The target is a Bacteroidota protein containing a dinitrogenase iron-molybdenum cofactor biosynthesis domain. Its binding site combines a largely nonpolar helical face with neighboring strands and loops, and the binder is a helical miniprotein of 76 residues.

Target sequence: MTKVAIPIEKDCLSTHFGLCSHYVVFTIEKSKVVEKVKVKPDFTAIEEFPQWLIGMGVTDVVTYKINPVLIPEFIKSKINVFVGTNQIAPDLLVADYINGKLKSNEEILNS

Starting binder: SEEELEERVKDIGSDREGEAYDDEEYAEEVHEDKVEFIEELYERGELSEDTYDRLMDYANREMALYEFYFEVRRRQ

Co-folded model of the target and the binder:
């Protein structure tokens, strides 16, 4: 089972993971979206995010930028991370993910 | 199954993940091990081309994220 979490601001991918109005979590089974939920954390500390994502069963994060302190924690938790993706609506990002066309661009993190 | 093989790729280095946090050379070794295993499976015909591409992309993204993490640490 695949669950993709995407930080949202103004109906599009947020600029930073953790600095957004909410998250959308897509559940994917056999290359189809079977659930889409809107969630918001009840905490503010950045170090709480790995446990929060694990508790929801999130397997993937699609974001633009991310605080580097989260990187080893997400990798340790086996959360696959895509960065520098287009800042478009989450339904479009998840479609690219399902079709194997989602491109990650880590060079964005250095800008 | 391909699902089982994908989990085995992701598990490479799991027993020593704390070392990858503090040792860029170890993170590079884990990446090399993942790539080598993926290529071995593909040469044996155990992976479709699509799965090979996904796993190689996964392994390379992981290493690129570690490289960014270590670069930030070096600048501090």
């Amino acid at each position: 089972m695949t669950k993709v979490a995407i930080p949202i601001e103004k109906d599009c991918l947020s600029t930073h993971f953790g600095l957004c109005s909410h998250y959308v979590v897509f559940t994917i089974e056999k290359s189809k979206v079977v659930e889409k939920v809107k969630v918001k954390p009840d905490f503010t500390a950045i170090e709480e995010f790995p446990q929060w994502l694990i508790g929801m069963g999130v397997t993937d994060v699609v974001t633009y930028k991310i605080n580097p302190v989260l990187i080893p924690e997400f990798i340790k938790s086996k959360i696959n991370v895509f960065v520098g993706t287009n800042q478009i609506a989450p339904d479009l990002l998840v479609a690219d993910y399902i079709n194997g066309k989602l491109k990650s661009n880590e060079e964005i993190l250095n800008s | 199954s391909e699902e089982e093989l994908e989990e085995r790729v992701k598990d490479i280095g799991s027993d020593r993940e704390g070392e990858a946090y503090d040792d860029e050379e170890y993170a590079e070794e884990v990446h090399e091990d993942k790539v080598e295993f993926i290529e071995e499976l593909y040469e044996r015909g155990e992976l479709s081309e699509d799965t090979y591409d996904r796993l190689m992309d996964y392994a390379n993204r992981e290493m690129a994220l570690y490289e960014f993490y270590f670069e930030v640490r070096r600048r501090q």

The binder's fourth helix lies across target Pro68, Ile71, Pro72 and Ile75, while its first two helices reach target Lys76 and Lys78. All structures and outcomes here come from computation, not experiment. Each trial mutates the reference, the best binder so far, and because mutations come in pairs, their individual roles can only be inferred.

Does changing Lys10 to Glu and Glu62 to Asp improve predicted binding, or is it a liability?

Result: It is a major predicted liability, leaving no reliable bound model. In the reference, binder Lys10 grazes target Lys78 and Glu62 rests against target Ile75. Aspartate keeps the charge but is a carbon shorter, so it may lose that nonpolar contact.

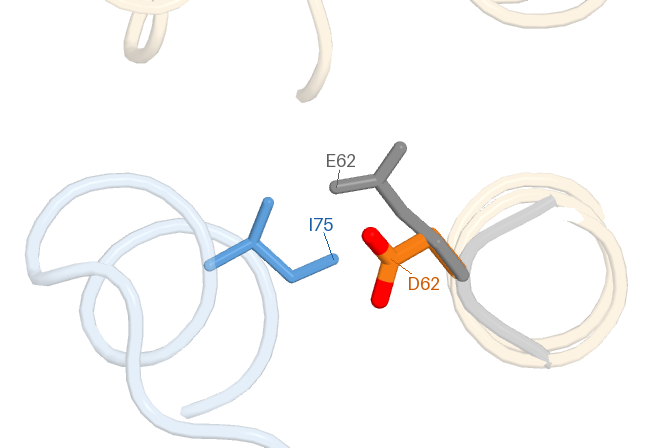
Glu62 to Asp overlaid on the reference pose near target Ile75, with the old side chain gray, the new one orange and target residues blue. In every panel, a dashed line is a polar contact in that particular model; the text counts only contacts that most of the models share.

Would Ala64 to Lys with Phe68 to Leu count as affinity maturation?

Result: No, predicted affinity erodes sharply, and no dependable pose emerges. Lysine might pair with target Glu106, which binder Ala64 touches, but demands more room. Leucine may not cover target Pro68, Ile71 and Leu109 as the binder's phenylalanine ring does.

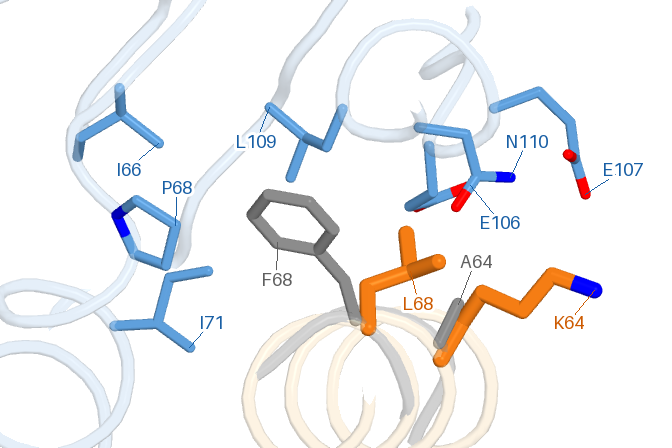
Phe68 to Leu and Ala64 to Lys near target Pro68, Ile71, Glu106 and Leu109.

With Arg61 to Met and Glu62 to Lys, does the binder hold the target more firmly?

Result: No, far less firmly in the prediction, and in a different pose. Binder Arg61 hydrogen-bonds to target Asn80 and lies against Phe82 and Ser104. Methionine cannot donate that bond; it keeps target Phe82 but meets Gly100 and Leu102. Binder Lys62 only brushes target Asn80, and its position no longer contacts Ile75.

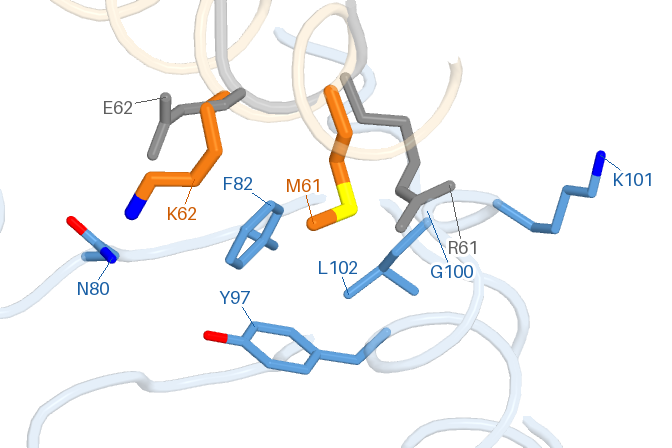
Arg61 to Met and Glu62 to Lys near target Asn80, Phe82 and Leu102, with the old binder overlaid on the new pose.

Could Glu62 to Gly with Phe68 to Asn weaken the interaction?

Result: Yes, it is predicted to weaken greatly, and placement becomes uncertain. Glycine offers target Ile75 no side chain and tends to loosen helices. Small, polar asparagine seems a poor substitute for a ring against target Ile71 and Leu109.

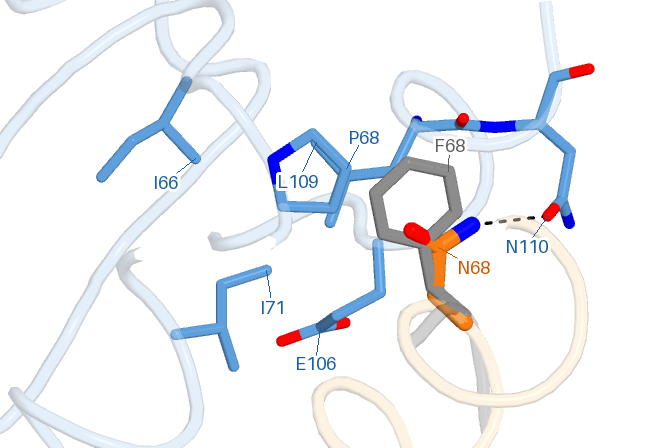
Phe68 to Asn near target Pro68, Ile71 and Leu109.

Do Tyr21 to Glu and Tyr69 to Glu help binding or hurt it?

Result: They hurt predicted binding badly, yielding no trustworthy complex. Binder Tyr21 hydrogen-bonds to the backbone of target Pro72 and touches Lys76, while binder Tyr69 covers target Pro68, Ile71 and Pro72. Prolines stack well against aromatic rings, and charged glutamates probably cannot replace that fit.

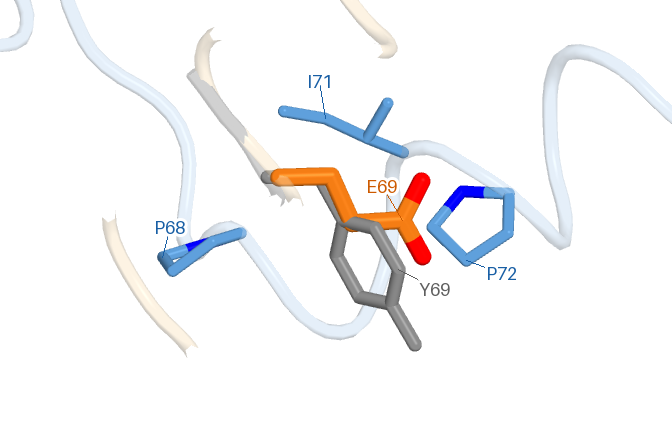
Tyr69 to Glu overlaid near target Pro68, Ile71 and Pro72.

Is Ala64 to Met with Leu65 to Ile an affinity-maturing change?

Result: No, computed affinity falls steeply, without a credible pose. Binder Leu65 nestles among target Ile71, Val81, Val83 and Glu106. Isoleucine is similarly hydrophobic but branches nearer the backbone and may fit poorly. Methionine could also crowd target Glu106.

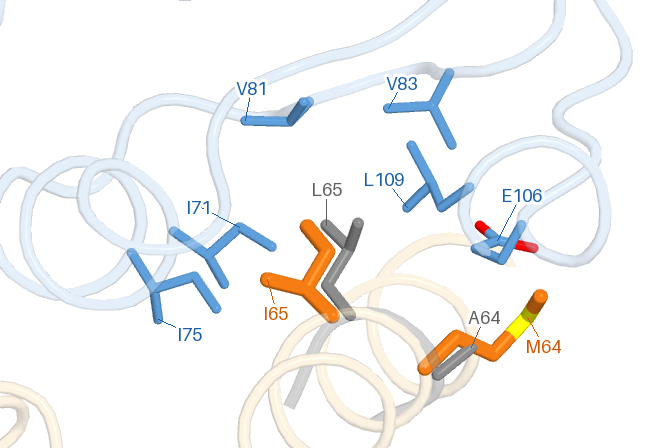
Leu65 to Ile and Ala64 to Met overlaid near target Ile71, Val81, Val83 and Glu106.

Given Glu17 to Arg and Glu62 to Leu, is the binder's grip firmer?

Result: No, the predicted grip is much weaker, with no settled placement. Binder Glu17 lies against target Lys76, which could repel arginine. Leucine ought to suit target Ile75, so the old contact does not explain any cost at binder position 62.

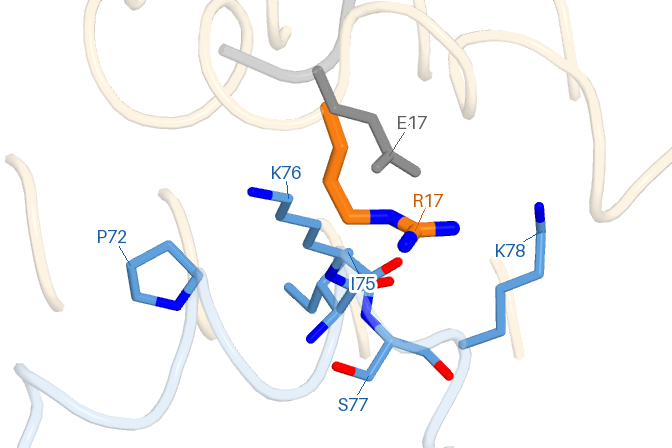
Glu17 to Arg overlaid near target Lys76 and Lys78.

Might Glu17 to Gln with Glu62 to Arg loosen the interaction?

Result: Yes, severely in the prediction, and no convincing pose remains. The binder gives up negative charge beside target Lys76 and gains positive charge beside Ile75. Both changes may be unwelcome on a surface bearing lysines.

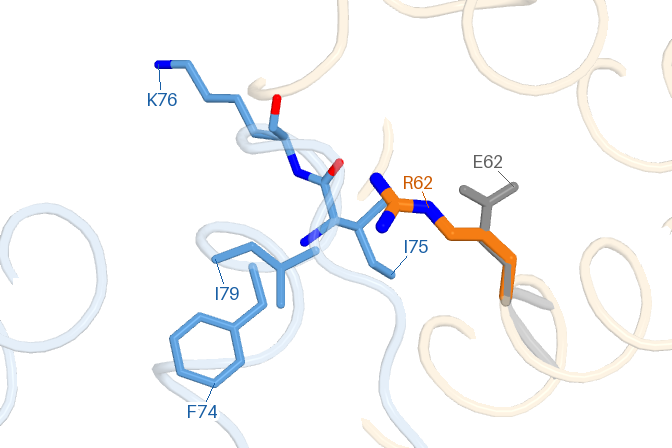
Glu62 to Arg overlaid near target Ile75 and Lys76.

Are Ala64 to Pro and Tyr66 to His an asset or a liability?

Result: They are a large predicted liability, giving no reliable arrangement. Proline lacks the backbone hydrogen a helix needs and may distort the binder beside target Glu106. Histidine is smaller and more polar than the tyrosine that covers target Pro72 and Ile75.

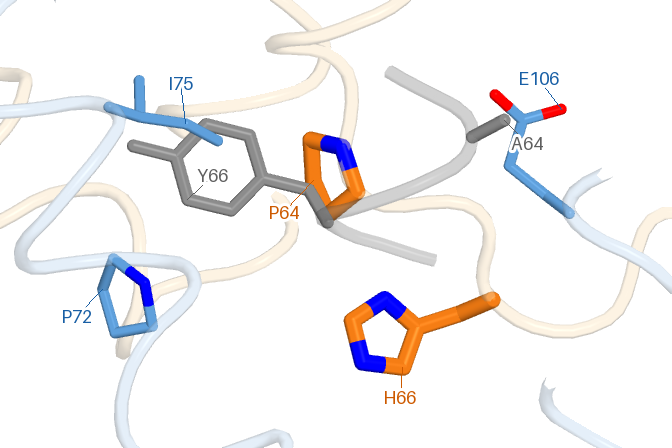
Tyr66 to His and Ala64 to Pro overlaid near target Pro72, Ile75 and Glu106.

Would Tyr21 to Asn with Leu65 to Tyr mature affinity?

Result: No, predicted affinity drops heavily, and the binding mode is unresolved. Asparagine probably falls short of target Pro72 and Lys76. Tyrosine may be too bulky for the space leucine occupies by target Ile71, Val81 and Val83.

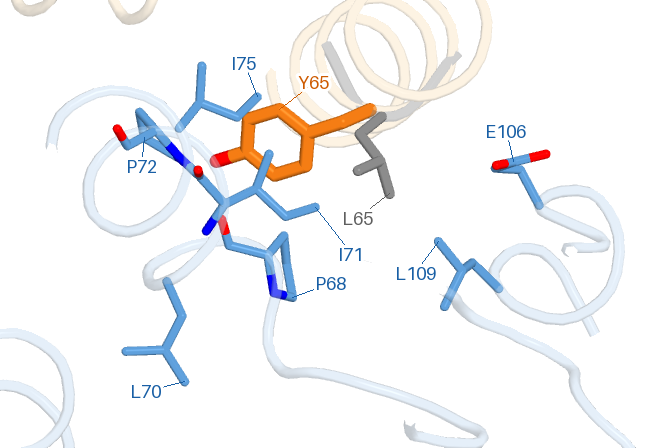
Leu65 to Tyr overlaid near target Ile71, Ile75 and Glu106.

With Tyr21 to Met and Leu65 to Asp, does the binder hold on more tightly?

Result: No, it is modelled as holding far less tightly, with no dependable pose. Methionine lacks the hydroxyl that bonds to target Pro72. Aspartate would bury a charge against target Ile71 and Val83, close to the like-charged Glu106.

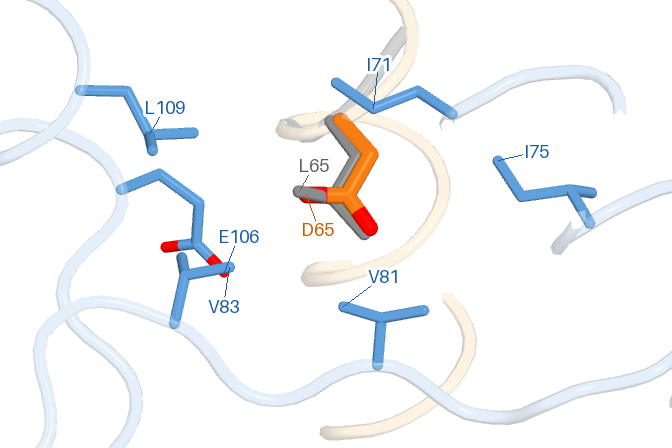
Leu65 to Asp overlaid near target Ile71, Val83 and Glu106.

Could Gly18 to Ala with Phe68 to Tyr weaken the interaction?

Result: Unlikely; the pair is predicted to strengthen it and enters the new reference. Binder Tyr68 keeps the ring's contacts with target Pro68, Ile71 and Leu109 while adding a hydroxyl. Binder Ala18 skims target Lys76, where glycine had no steady contact, and may stiffen the second helix. The gain comes despite binder Glu17 losing touch with target Lys76 and binder Tyr21 with target Pro72.

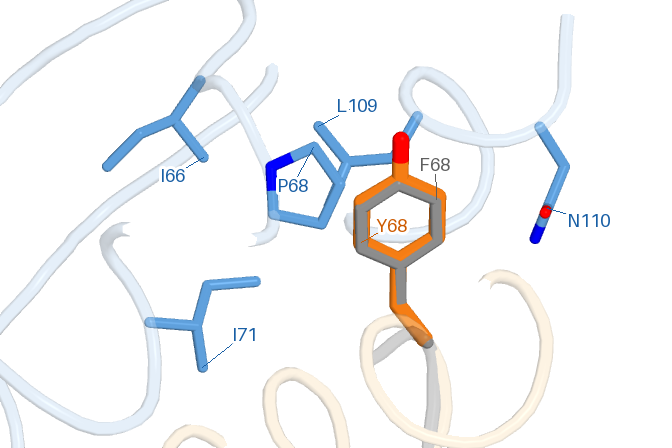
Phe68 to Tyr near target Pro68, Ile71, Leu109 and Asn110.

Do Leu65 to Phe and Tyr66 to Phe improve binding or impair it?

Result: They greatly impair predicted binding, leaving the pose uncertain. Binder position 66, against target Ile75, loses only a hydroxyl. The likelier problem is a rigid ring replacing leucine among target Ile71, Val81 and Val83, which suggests that hydrophobicity alone is insufficient there.

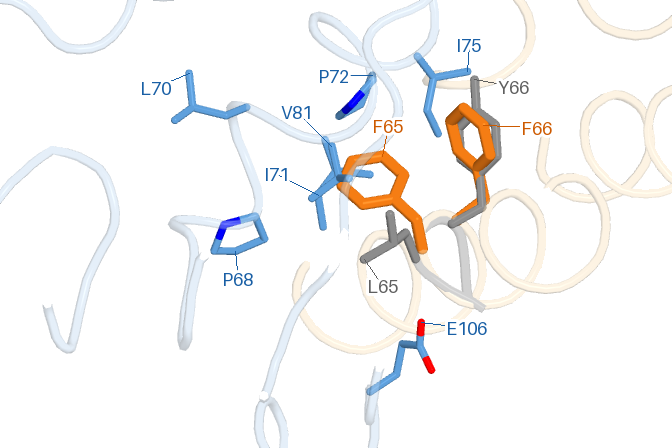
Leu65 to Phe and Tyr66 to Phe overlaid near target Ile71, Ile75 and Val81.

Does Tyr21 to Ala with Leu65 to Glu qualify as affinity maturation?

Result: No, expected affinity is far lower, and no credible complex forms. Alanine removes the ring lying along target Lys76. Glutamate reaches farther than aspartate but would still bring charge to the nonpolar patch at target Ile71, Val81 and Val83.

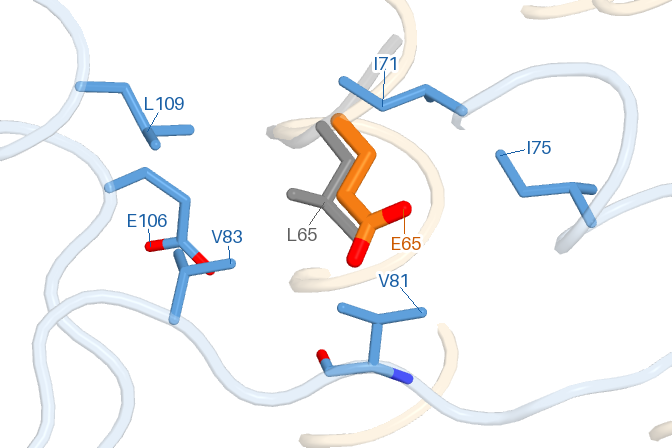
Leu65 to Glu overlaid near target Ile71, Val81 and Val83.

Carrying Lys10 to Glu and Tyr69 to Asp, does the binder attach more firmly?

Result: No, predicted attachment is much weaker, with no trustworthy placement. Glutamate might attract target Lys78, but the existing contact there is marginal. Stripping the aromatic cover from target Pro68, Ile71 and Pro72 probably outweighs any benefit.

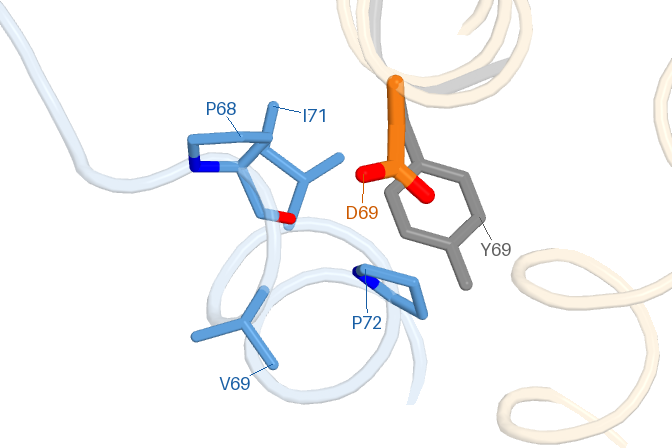
Tyr69 to Asp overlaid near target Pro68, Ile71 and Pro72.

Might His31 to Tyr with Tyr58 to Arg undermine the interaction?

Result: Unlikely; the predicted interaction is stronger, and both mutations join the reference. Binder Tyr58 only grazes target Asn80, whereas Arg58 lies against it and hydrogen-bonds to the backbone of target Lys78. Binder Glu17 also regains target Lys76, and binder Tyr66 regains target Pro72. Binder position 31 has no steady target contact before or after, so arginine is the plausible contributor, though it is not tested alone.

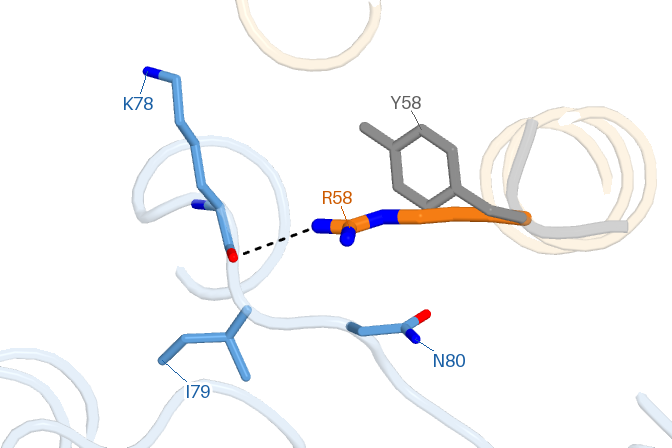
Tyr58 to Arg near target Lys78, Ile79 and Asn80.

Are Tyr66 to Ala and Tyr69 to Glu beneficial or costly?

Result: They are very costly to predicted binding, and no reliable pose is found. Together these tyrosines cover target Pro68, Ile71, Pro72 and Ile75. A methyl group and a carboxylate would probably leave that nonpolar face poorly shielded.

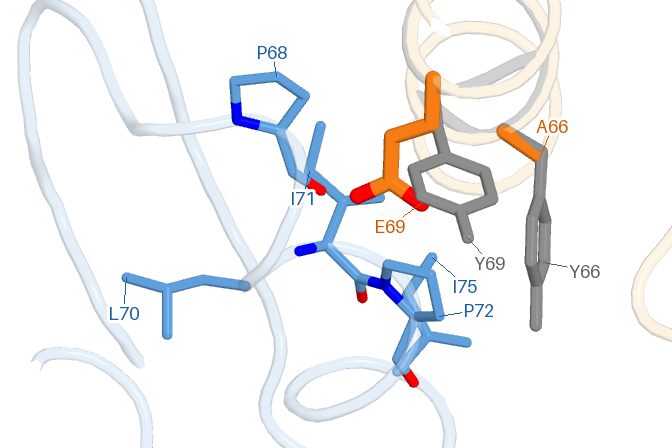
Tyr69 to Glu and Tyr66 to Ala overlaid near target Pro68, Ile71, Pro72 and Ile75.

Would Glu17 to Arg with Glu62 to Met raise affinity?

Result: No, computed affinity declines sharply, without a convincing pose. Arginine again sets positive charge beside target Lys76. Methionine could plausibly contact target Ile75, but every replacement of binder Glu62 removes either its charge or its length, so both may matter.

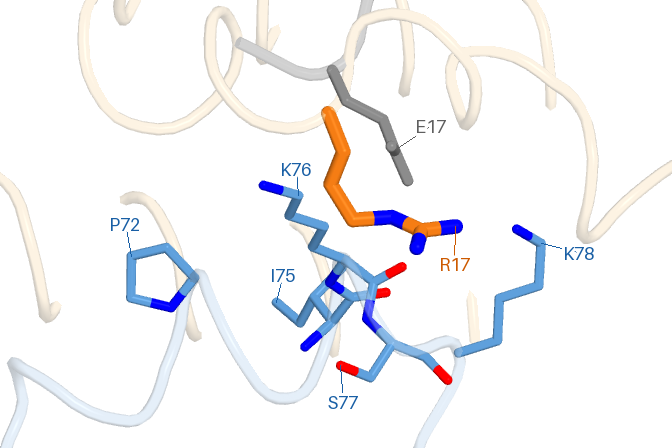
Glu17 to Arg overlaid near target Lys76 and Lys78.

The best design carries Gly18 to Ala, His31 to Tyr, Tyr58 to Arg and Phe68 to Tyr, and is predicted to bind better than the start, with a confidently modelled interface.

Final binder: SEEELEERVKDIGSDREAEAYDDEEYAEEVYEDKVEFIEELYERGELSEDTYDRLMDRANREMALYEYYFEVRRRQ

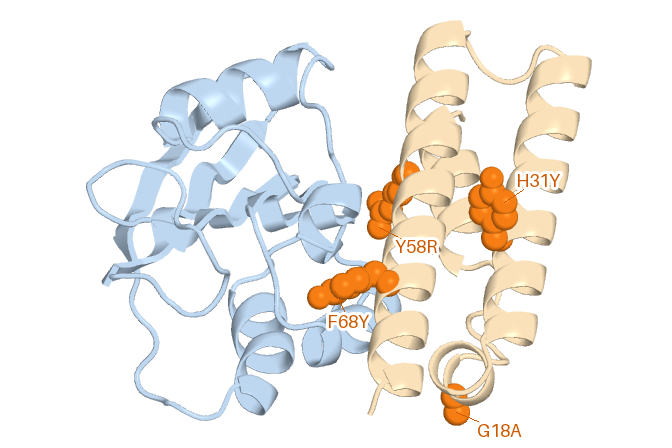
The final complex, with the target pale blue, the binder pale orange and the changed side chains as orange spheres.

The predictions favor a close nonpolar fit from the binder's fourth helix: leucine at 65 against target Ile71, Val81 and Val83, tyrosines at 66 and 69 over the target's proline-bearing helix, and a small alanine at 64. Binder position 68 suits an aromatic ring; in the final model, its tyrosine also hydrogen-bonds to the backbone of target Leu109.

Around this core, they favor binder arginines at 58 and 61, which bond to target Asn80 and nearby backbone. Binder Asp11 and Ser14 engage target Lys78, Glu17 and Tyr21 meet target Lys76, and Glu62 rests on target Ile75. As far as paired mutations can show, the predictions argue against acidic residues at binder positions 65 and 69, reshaping Leu65, losing the interface rings, putting bulk or proline at 64, and replacing Glu17 or Glu62.